The starting design was a 63-residue minibinder set against a lipocalin-like domain-containing protein from Flavobacterium.

Target sequence: MVLSLFTFANCKNNQDKILGGTWSIKEIRVNQKNFLPFLYVNTFGFHCEDKSAWFHASYFFESDKLANWEVVENNGIFDSIKIKSKIKIYNDSFKIKITKSTESEQLHLIMESKNVYISAYKIVDDY

Starting binder sequence: MDYEPLPFTEEQRKEAKRKGEEVSQREFGMSPEDALLNDDVADKAFELFMYVLEEVGIIRILN

Folding the sequences together gives this model.
Amino acid sequence: MVLSLFTFANCKNNQDKILGGTWSIKEIRVNQKNFLPFLYVNTFGFHCEDKSAWFHASYFFESDKLANWEVVENNGIFDSIKIKSKIKIYNDSFKIKITKSTESEQLHLIMESKNVYISAYKIVDDY
Amino acid sequence: MDYEPLPFTEEQRKEAKRKGEEVSQREFGMSPEDALLNDDVADKAFELFMYVLEEVGIIRILN
Repeated sequence: MVLSLFTFANCKNNQDKILGGTWSIKEIRVNQKNFLPFLYVNTFGFHCEDKSAWFHASYFFESDKLANWEVVENNGIFDSIKIKSKIKIYNDSFKIKITKSTESEQLHLIMESKNVYISAYKIVDDY
Repeated sequence: MDYEPLPFTEEQRKEAKRKGEEVSQREFGMSPEDALLNDDVADKAFELFMYVLEEVGIIRILN
């Protein structure tokens, strides 16, 4: 059957493509406290095609490789991301801001919920 | 609280997890994840869990 060759990837949305990939955590705060000491792998990722996400374990939490994410748009610009995860610090709605570094073309993501602040840089694009 | 990460083994990682769960249940009556997200105990929880990591040998706390 040749029809399988025409399966469209879910990553047609440019906003979703920008979020897709692997992000390296520069800073993470939980209730205003530095959470980095509790992470032994400081990356996470979004897959654009199936809207899955993955988060590494901390010293106190197991990983979640079956999380999901959804961008919530306001006025044609995405304002937030809703993440569904078994890891409670990520299982929330986050306001998001994405900028490009002035010194490089590296993308910088700020994610902020009631209790959690994350600053991360993209290291691998999603394909 | 300033700290220095140390090289650690998989056995130390497992011990940190086990001890963190035990200490958090004893001191707060909740999981480490819940304690870190609880506004009433989060400050104490962060401090206590940093000491757990130091006791296991995963970090050194800097004074």

The binder sat mostly on target loops. Its third helix laid Phe46, Phe49, Met50 and Leu53 around target Phe38, its second helix reached target Phe60, Phe61 and Lys88, and its first helix lay against target Tyr40 and Tyr59. All structures and binding effects described here were computed, and none was measured in an experiment.

Each round made substitutions in the reference, meaning the best binder so far, which was initially the starting design.

## Round 1: Asp43Ile

Binder Asp43, in the third helix, formed a salt bridge with target Lys33. In the model, Asp43Ile appeared to leave binding no better or worse, and it was not kept. Isoleucine still rested against the lysine, suggesting that the charge pair was dispensable.

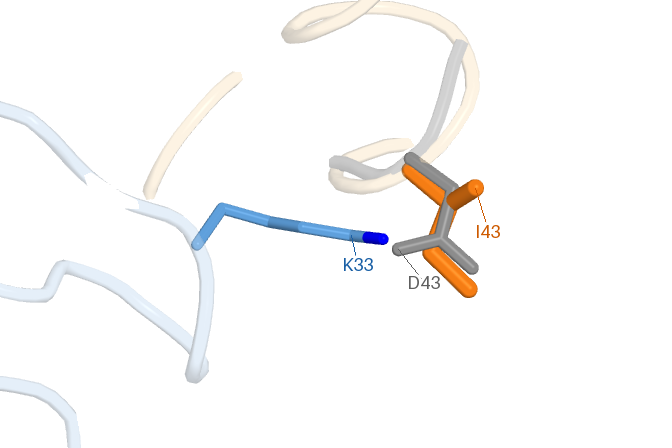
Asp43Ile beside target Lys33, with the old side chain gray, the new one orange and the target blue. Here and below, any dashes link polar atoms that lie close in one sampled model; the discussion ignores those that don't recur across predictions.

## Round 2: Phe46Lys

Binder Phe46 nestled among target Val30, Lys33, Phe35 and Phe38. The binder bearing Phe46Lys was predicted to underperform the reference by a wide margin. It could not be placed reliably on the target, probably because a positive charge had replaced a ring in a largely nonpolar site beside another lysine.

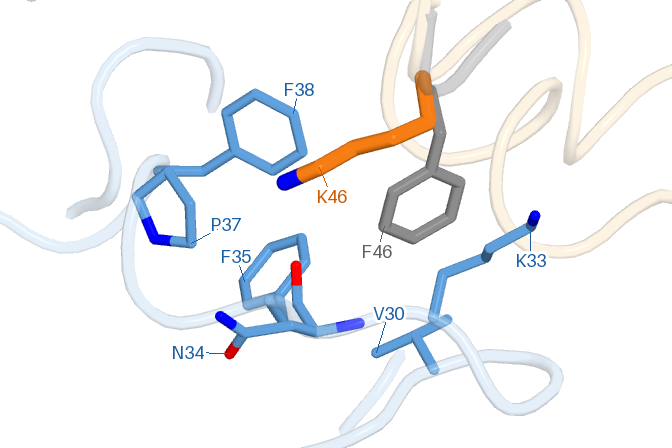
Phe46Lys laid onto the earlier pose, among target Val30, Lys33, Phe35 and Phe38.

## Round 3: Glu33Asp

Binder Glu33, in the second helix, touched target Phe61 and Lys88 and hydrogen-bonded to that lysine's backbone. Glu33Asp was likely a wash by prediction, so the reference stood. The shorter aspartate kept both neighbors but lost the hydrogen bond, while binder Asp34 and Leu36 gained packing. A negative charge near the lysine may have mattered more than the bond.

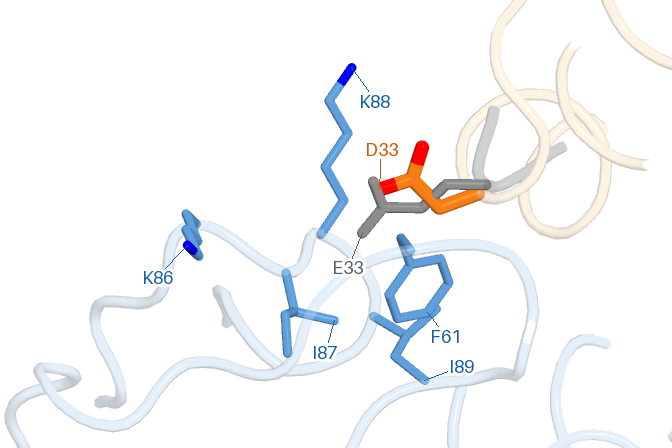
Glu33Asp near target Phe61 and Lys88.

## Round 4: Glu21Ser/Pro32Glu/Leu37Met

Binder Glu21, in the first helix, had no steady target contact. In the second, Pro32 touched target Phe60, and Leu37 touched target Lys88, Ile89 and Asn115. Together, the substitutions strongly disfavored predicted binding. No dependable pose emerged. A charge against the phenylalanine ring was one possible cause, though no substitution was tested alone.

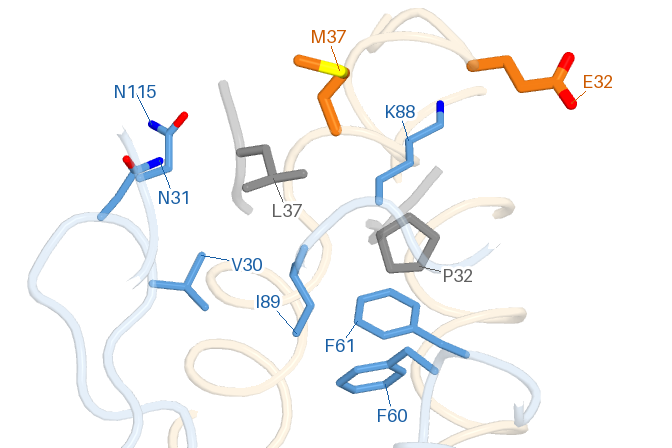
Leu37Met and Pro32Glu laid onto the earlier pose, near target Phe60, Lys88, Ile89 and Asn115.

## Round 5: Phe49Ile

Binder Phe49 lay against target Phe38 and Phe60. In the Phe49Ile variant, modelled recognition of the target was poorer. Isoleucine reached both rings, so the contacts alone did not explain the loss. A smaller, branched side chain perhaps filled this aromatic cluster less well.

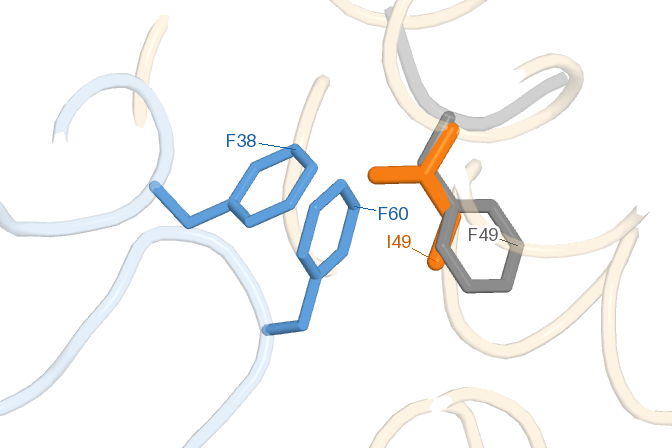
Phe49Ile with target Phe38 and Phe60.

## Round 6: Leu53Phe

Binder Leu53 touched target Phe38 and Tyr59. Bearing Leu53Phe, the binder was predicted to bind less strongly. The ring kept both partners and added target Phe60, while contacts shifted elsewhere, with binder Lys17 no longer packing against target Glu62. The extra bulk may have disturbed the overall fit.

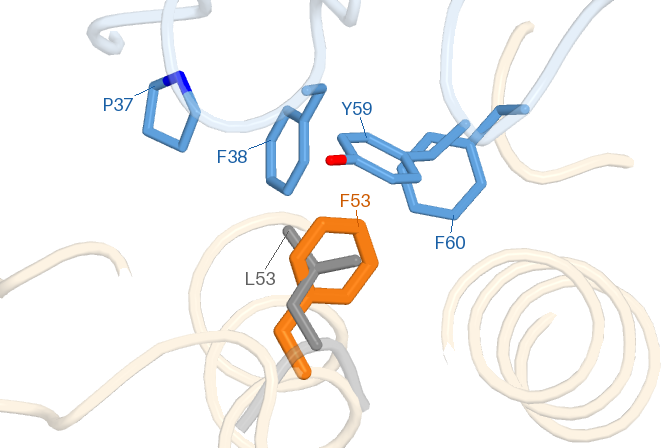
Leu53Phe among target Phe38, Tyr59 and Phe60.

## Round 7: Phe8Tyr

Binder Phe8, in a loop, leaned on target Tyr40 and Tyr59. In the model, Phe8Tyr appeared to leave binding about the same, and it was not adopted. Tyrosine traded that packing for a hydrogen bond to target Tyr59, plausibly an even exchange.

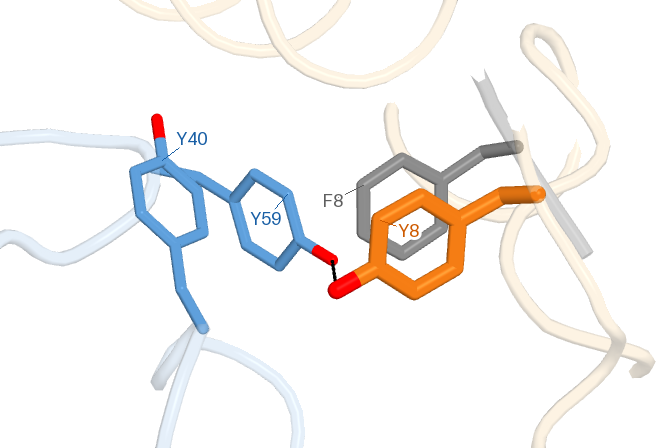
Phe8Tyr beside target Tyr40 and Tyr59.

## Round 8: Glu33Gly

Binder Glu33 reached target Phe61 and Lys88, including the lysine's backbone. The binder bearing Glu33Gly underperformed the reference in the prediction. Glycine only grazed target Phe61, and binder Phe8 lost its packing with target Tyr59. Removing the acidic side chain probably hurt, and glycine may also have loosened the helix.

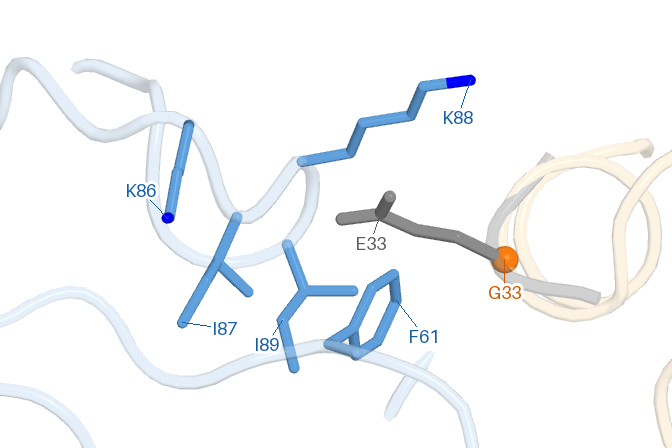
Glu33Gly near target Phe61 and Lys88.

## Round 9: Ala16Ile/Phe49Trp/Leu53Tyr

Binder Ala16, in the first helix, brushed target Tyr59 and Phe60, while Phe49 and Leu53 together covered those rings and target Phe38. The combination was predicted to be a large setback. Binder Ile16 only skimmed target Tyr59, Trp49 lost target Phe38, and Tyr53 added target Phe60. Binder Phe8, Arg13 and Met50 also lost contacts, suggesting that three enlargements crowded the interface.

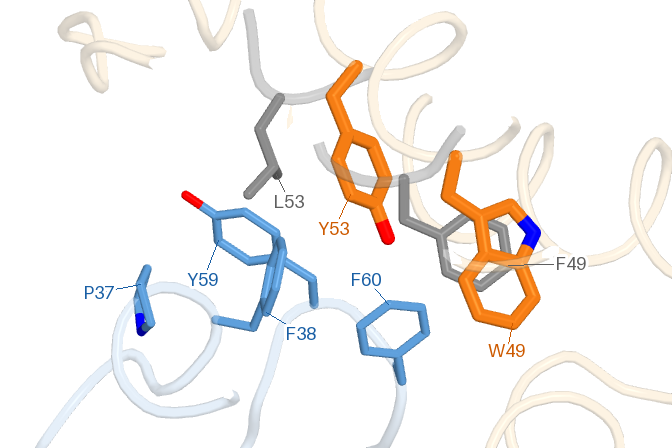
Leu53Tyr and Phe49Trp among target Pro37, Phe38, Tyr59 and Phe60.

## Round 10: Glu33Phe

Binder Glu33 offered an acidic group to target Lys88 while lying against target Phe61. Glu33Phe strongly disfavored computed binding. The ring touched both and added target Ile87, but the backbone hydrogen bond vanished. Extra nonpolar contact apparently could not replace an acid here.

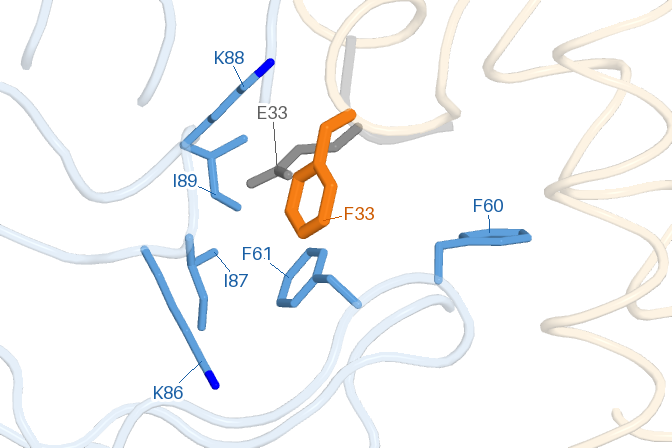
Glu33Phe with target Phe61, Ile87 and Lys88.

## Round 11: Glu21Leu/Glu33Lys/Phe46Trp

Binder Glu21 had no regular partner, Glu33 engaged target Phe61 and Lys88, and Phe46 sat among target Val30, Lys33, Phe35 and Phe38. In this variant, predicted recognition was far poorer. Leu21 stayed clear of the target, and the binder's new lysine lacked the hydrogen bond. Trp46 bonded to the backbone of target Asn34 but lost target Val30 and Phe35, and binder Asp43 lost its salt bridge. Charge repulsion and an oversized ring could both have contributed.

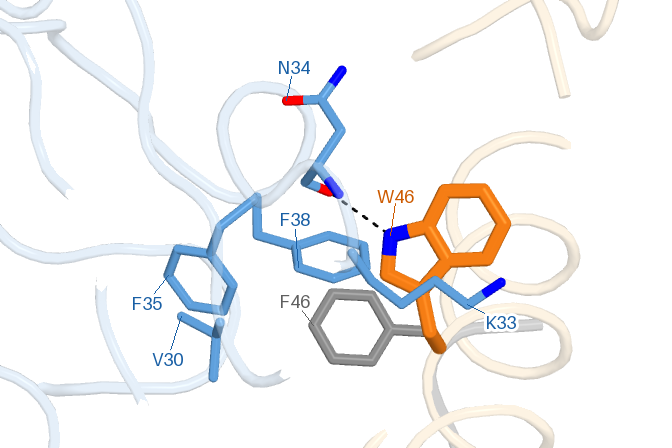
Phe46Trp among target Val30, Lys33, Asn34, Phe35 and Phe38.

## Round 12: Asp39Thr/Asp43Gly/Met50Arg

Binder loop residue Asp39 grazed target Asn31 and Asn115, Asp43 paired with target Lys33, and Met50 touched target Pro37 and Phe38. Bearing these substitutions, the binder was expected to bind with roughly unchanged strength, and the reference remained. Thr39 stayed marginal, Gly43 lost the salt bridge, and Arg50 retained only target Phe38. Arginine's long stem may have partly stood in for methionine.

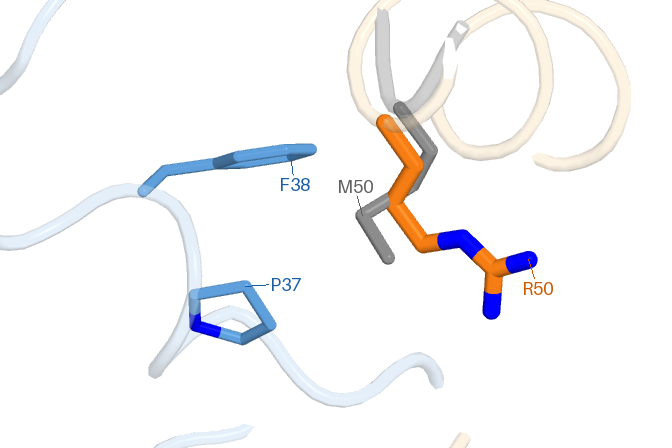
Met50Arg beside target Pro37 and Phe38.

## Round 13: Lys17Ala/Leu36Val/Ala42Ser

These substitutions spanned all three helices. Binder Lys17 touched target Tyr59 and formed a salt bridge with target Glu62. Leu36 touched target Phe35 and bonded through its backbone to target Asn31, which Ala42 also contacted. In the model, the combination appeared to improve binding, and it became the reference.

Ala17 gave up the salt bridge, while Ser42 and the Val36 backbone stayed with target Asn31. Val36 packed against target Val30 instead of Phe35, and binder Leu37 also reached that valine. The second helix may have seated better, but no single substitution could be credited.

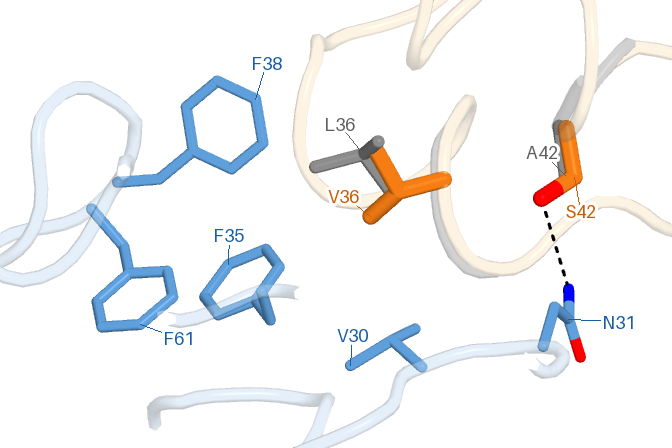
Leu36Val and Ala42Ser near target Val30, Asn31 and Phe35.

## Round 14: Glu33Gln/Phe46Met/Leu53Ala

Binder Glu33 bonded to the backbone of target Lys88, while Phe46 and Leu53 both touched target Phe38. The variant was predicted to underperform the new reference. Gln33 kept the hydrogen bond without the charge, Met46 lost target Val30, and Ala53 lost target Phe38. Binder Arg13 gained polar links to target Ser58 and Glu62, apparently too little to offset the lost packing or charge.

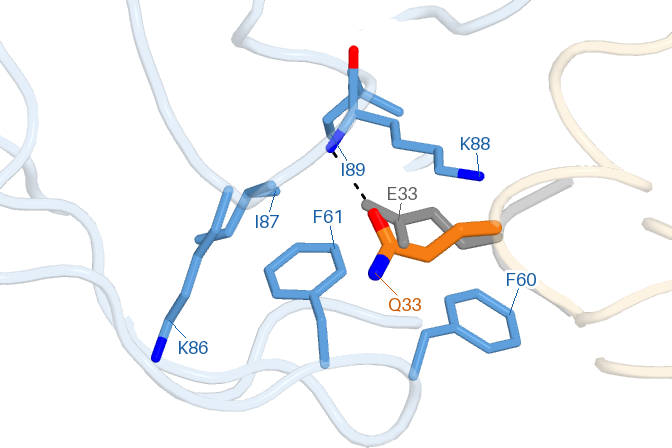
Glu33Gln near target Phe61 and Lys88.

## Round 15: Arg13Gln/Phe49Gln/Met50His

Binder Arg13, in the first helix, hydrogen-bonded to target Tyr40 and touched target Tyr59, while Phe49 and Met50 together covered target Pro37, Phe38 and Phe60. By computation, the trio was likely a major setback. Gln13 kept only its packing with target Tyr40, and His50 lost target Pro37. Gln49 left target Phe38 and hydrogen-bonded to target Tyr59. More polar side chains in the third helix probably suited this aromatic surface poorly.

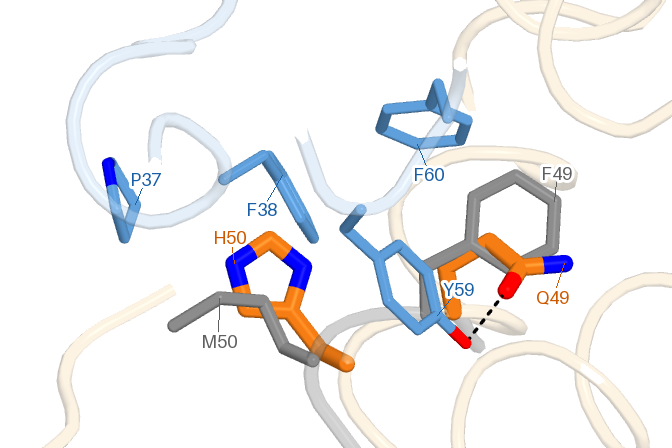
Phe49Gln and Met50His with target Pro37, Phe38, Tyr59 and Phe60.

## Round 16: Asn38Tyr/Phe49Leu/Met50Leu

Binder Asn38, in a loop, lightly touched target Asn31, and Phe49 and Met50 shared target Phe38. These substitutions heavily disfavored predicted binding. With no trustworthy pose, contacts could not explain why, although losing the ring at binder position 49 echoed round 5.

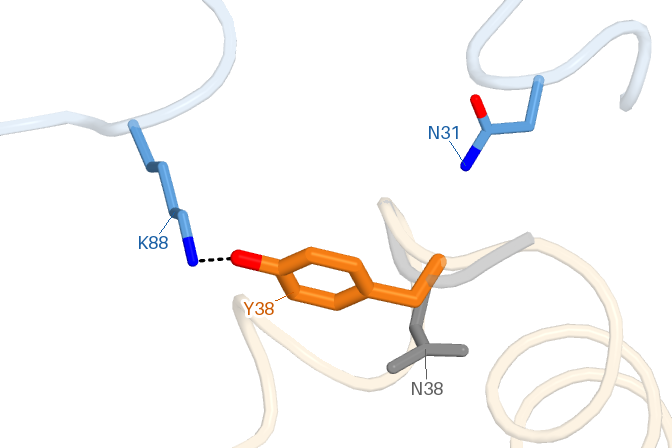
Asn38Tyr near target Asn31 and Lys88.

## Round 17: Pro32Met

Binder Pro32 rested on target Phe60. In the Pro32Met variant, predicted recognition was better, and it became the reference. Methionine kept that contact and binder Val36 joined it, although binder Leu37 lost packing with target Val30 and a backbone hydrogen bond to target Asn31. A longer, flexible nonpolar side chain may have fitted the ring more closely.

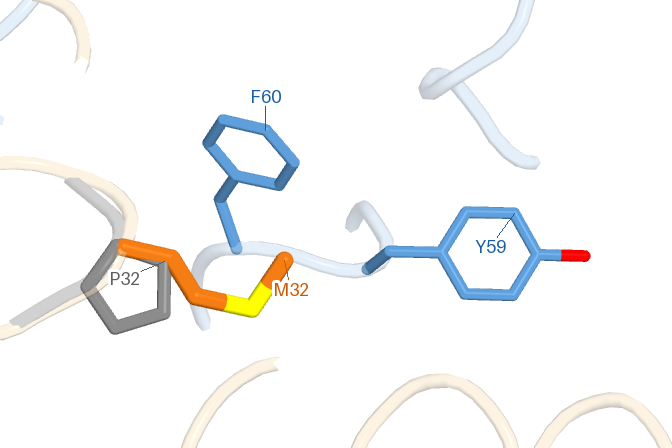
Pro32Met beside target Tyr59 and Phe60.

## Round 18: Phe8Gly/Glu33Lys/Ile58Val

Binder Phe8 by now only brushed target Tyr59, loop residue Ile58 packed against that ring, and Glu33 held target Phe61 and Lys88. Bearing these substitutions, the binder was predicted to bind far less strongly. Gly8 had no lasting contact, Val58 scarcely reached the tyrosine, and the new lysine retained only target Phe61. Repulsion from target Lys88 may have compounded the thinner packing.

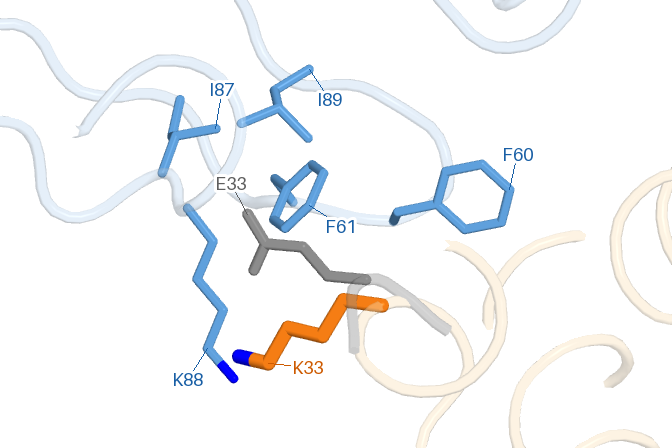
Glu33Lys near target Phe61 and Lys88.

## The final design

The best design was the round 17 binder, carrying Lys17Ala/Pro32Met/Leu36Val/Ala42Ser. It was predicted to bind far better than the start, with a confidently modelled interface.

Final binder sequence: MDYEPLPFTEEQRKEAARKGEEVSQREFGMSMEDAVLNDDVSDKAFELFMYVLEEVGIIRILN

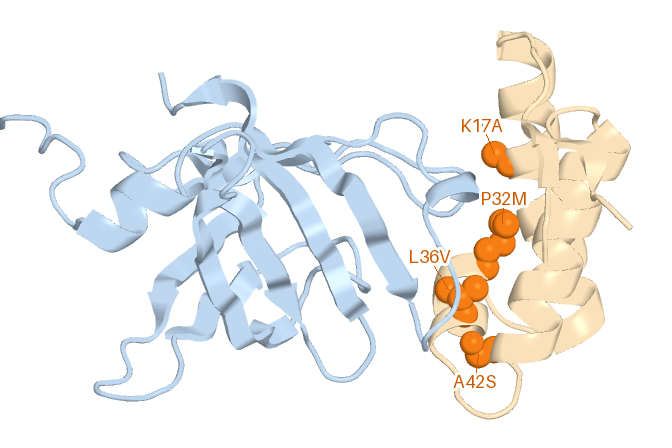
The whole final complex, with the target pale blue, the binder pale orange and side chains that differ from the start as orange spheres.

The predictions favored a closely fitted nonpolar face over target Phe38, Tyr59 and Phe60, built from binder phenylalanines at 46 and 49, leucine at 53 and methionine at 32. They also favored an acid, glutamate or aspartate, at binder position 33 beside target Lys88. Binder Ala17, Val36 and Ser42 helped as a set, and the salt bridges from binder positions 17 and 43 appeared dispensable.

The predictions argued against lysine at binder position 46, isoleucine at 49, a ring at 53, and glycine or phenylalanine at 33. Combinations placing lysine at 33 or tryptophan at 46 or 49 also fared badly. Side chains of matching size and chemistry generally did better in the model than those that merely touched more of the target.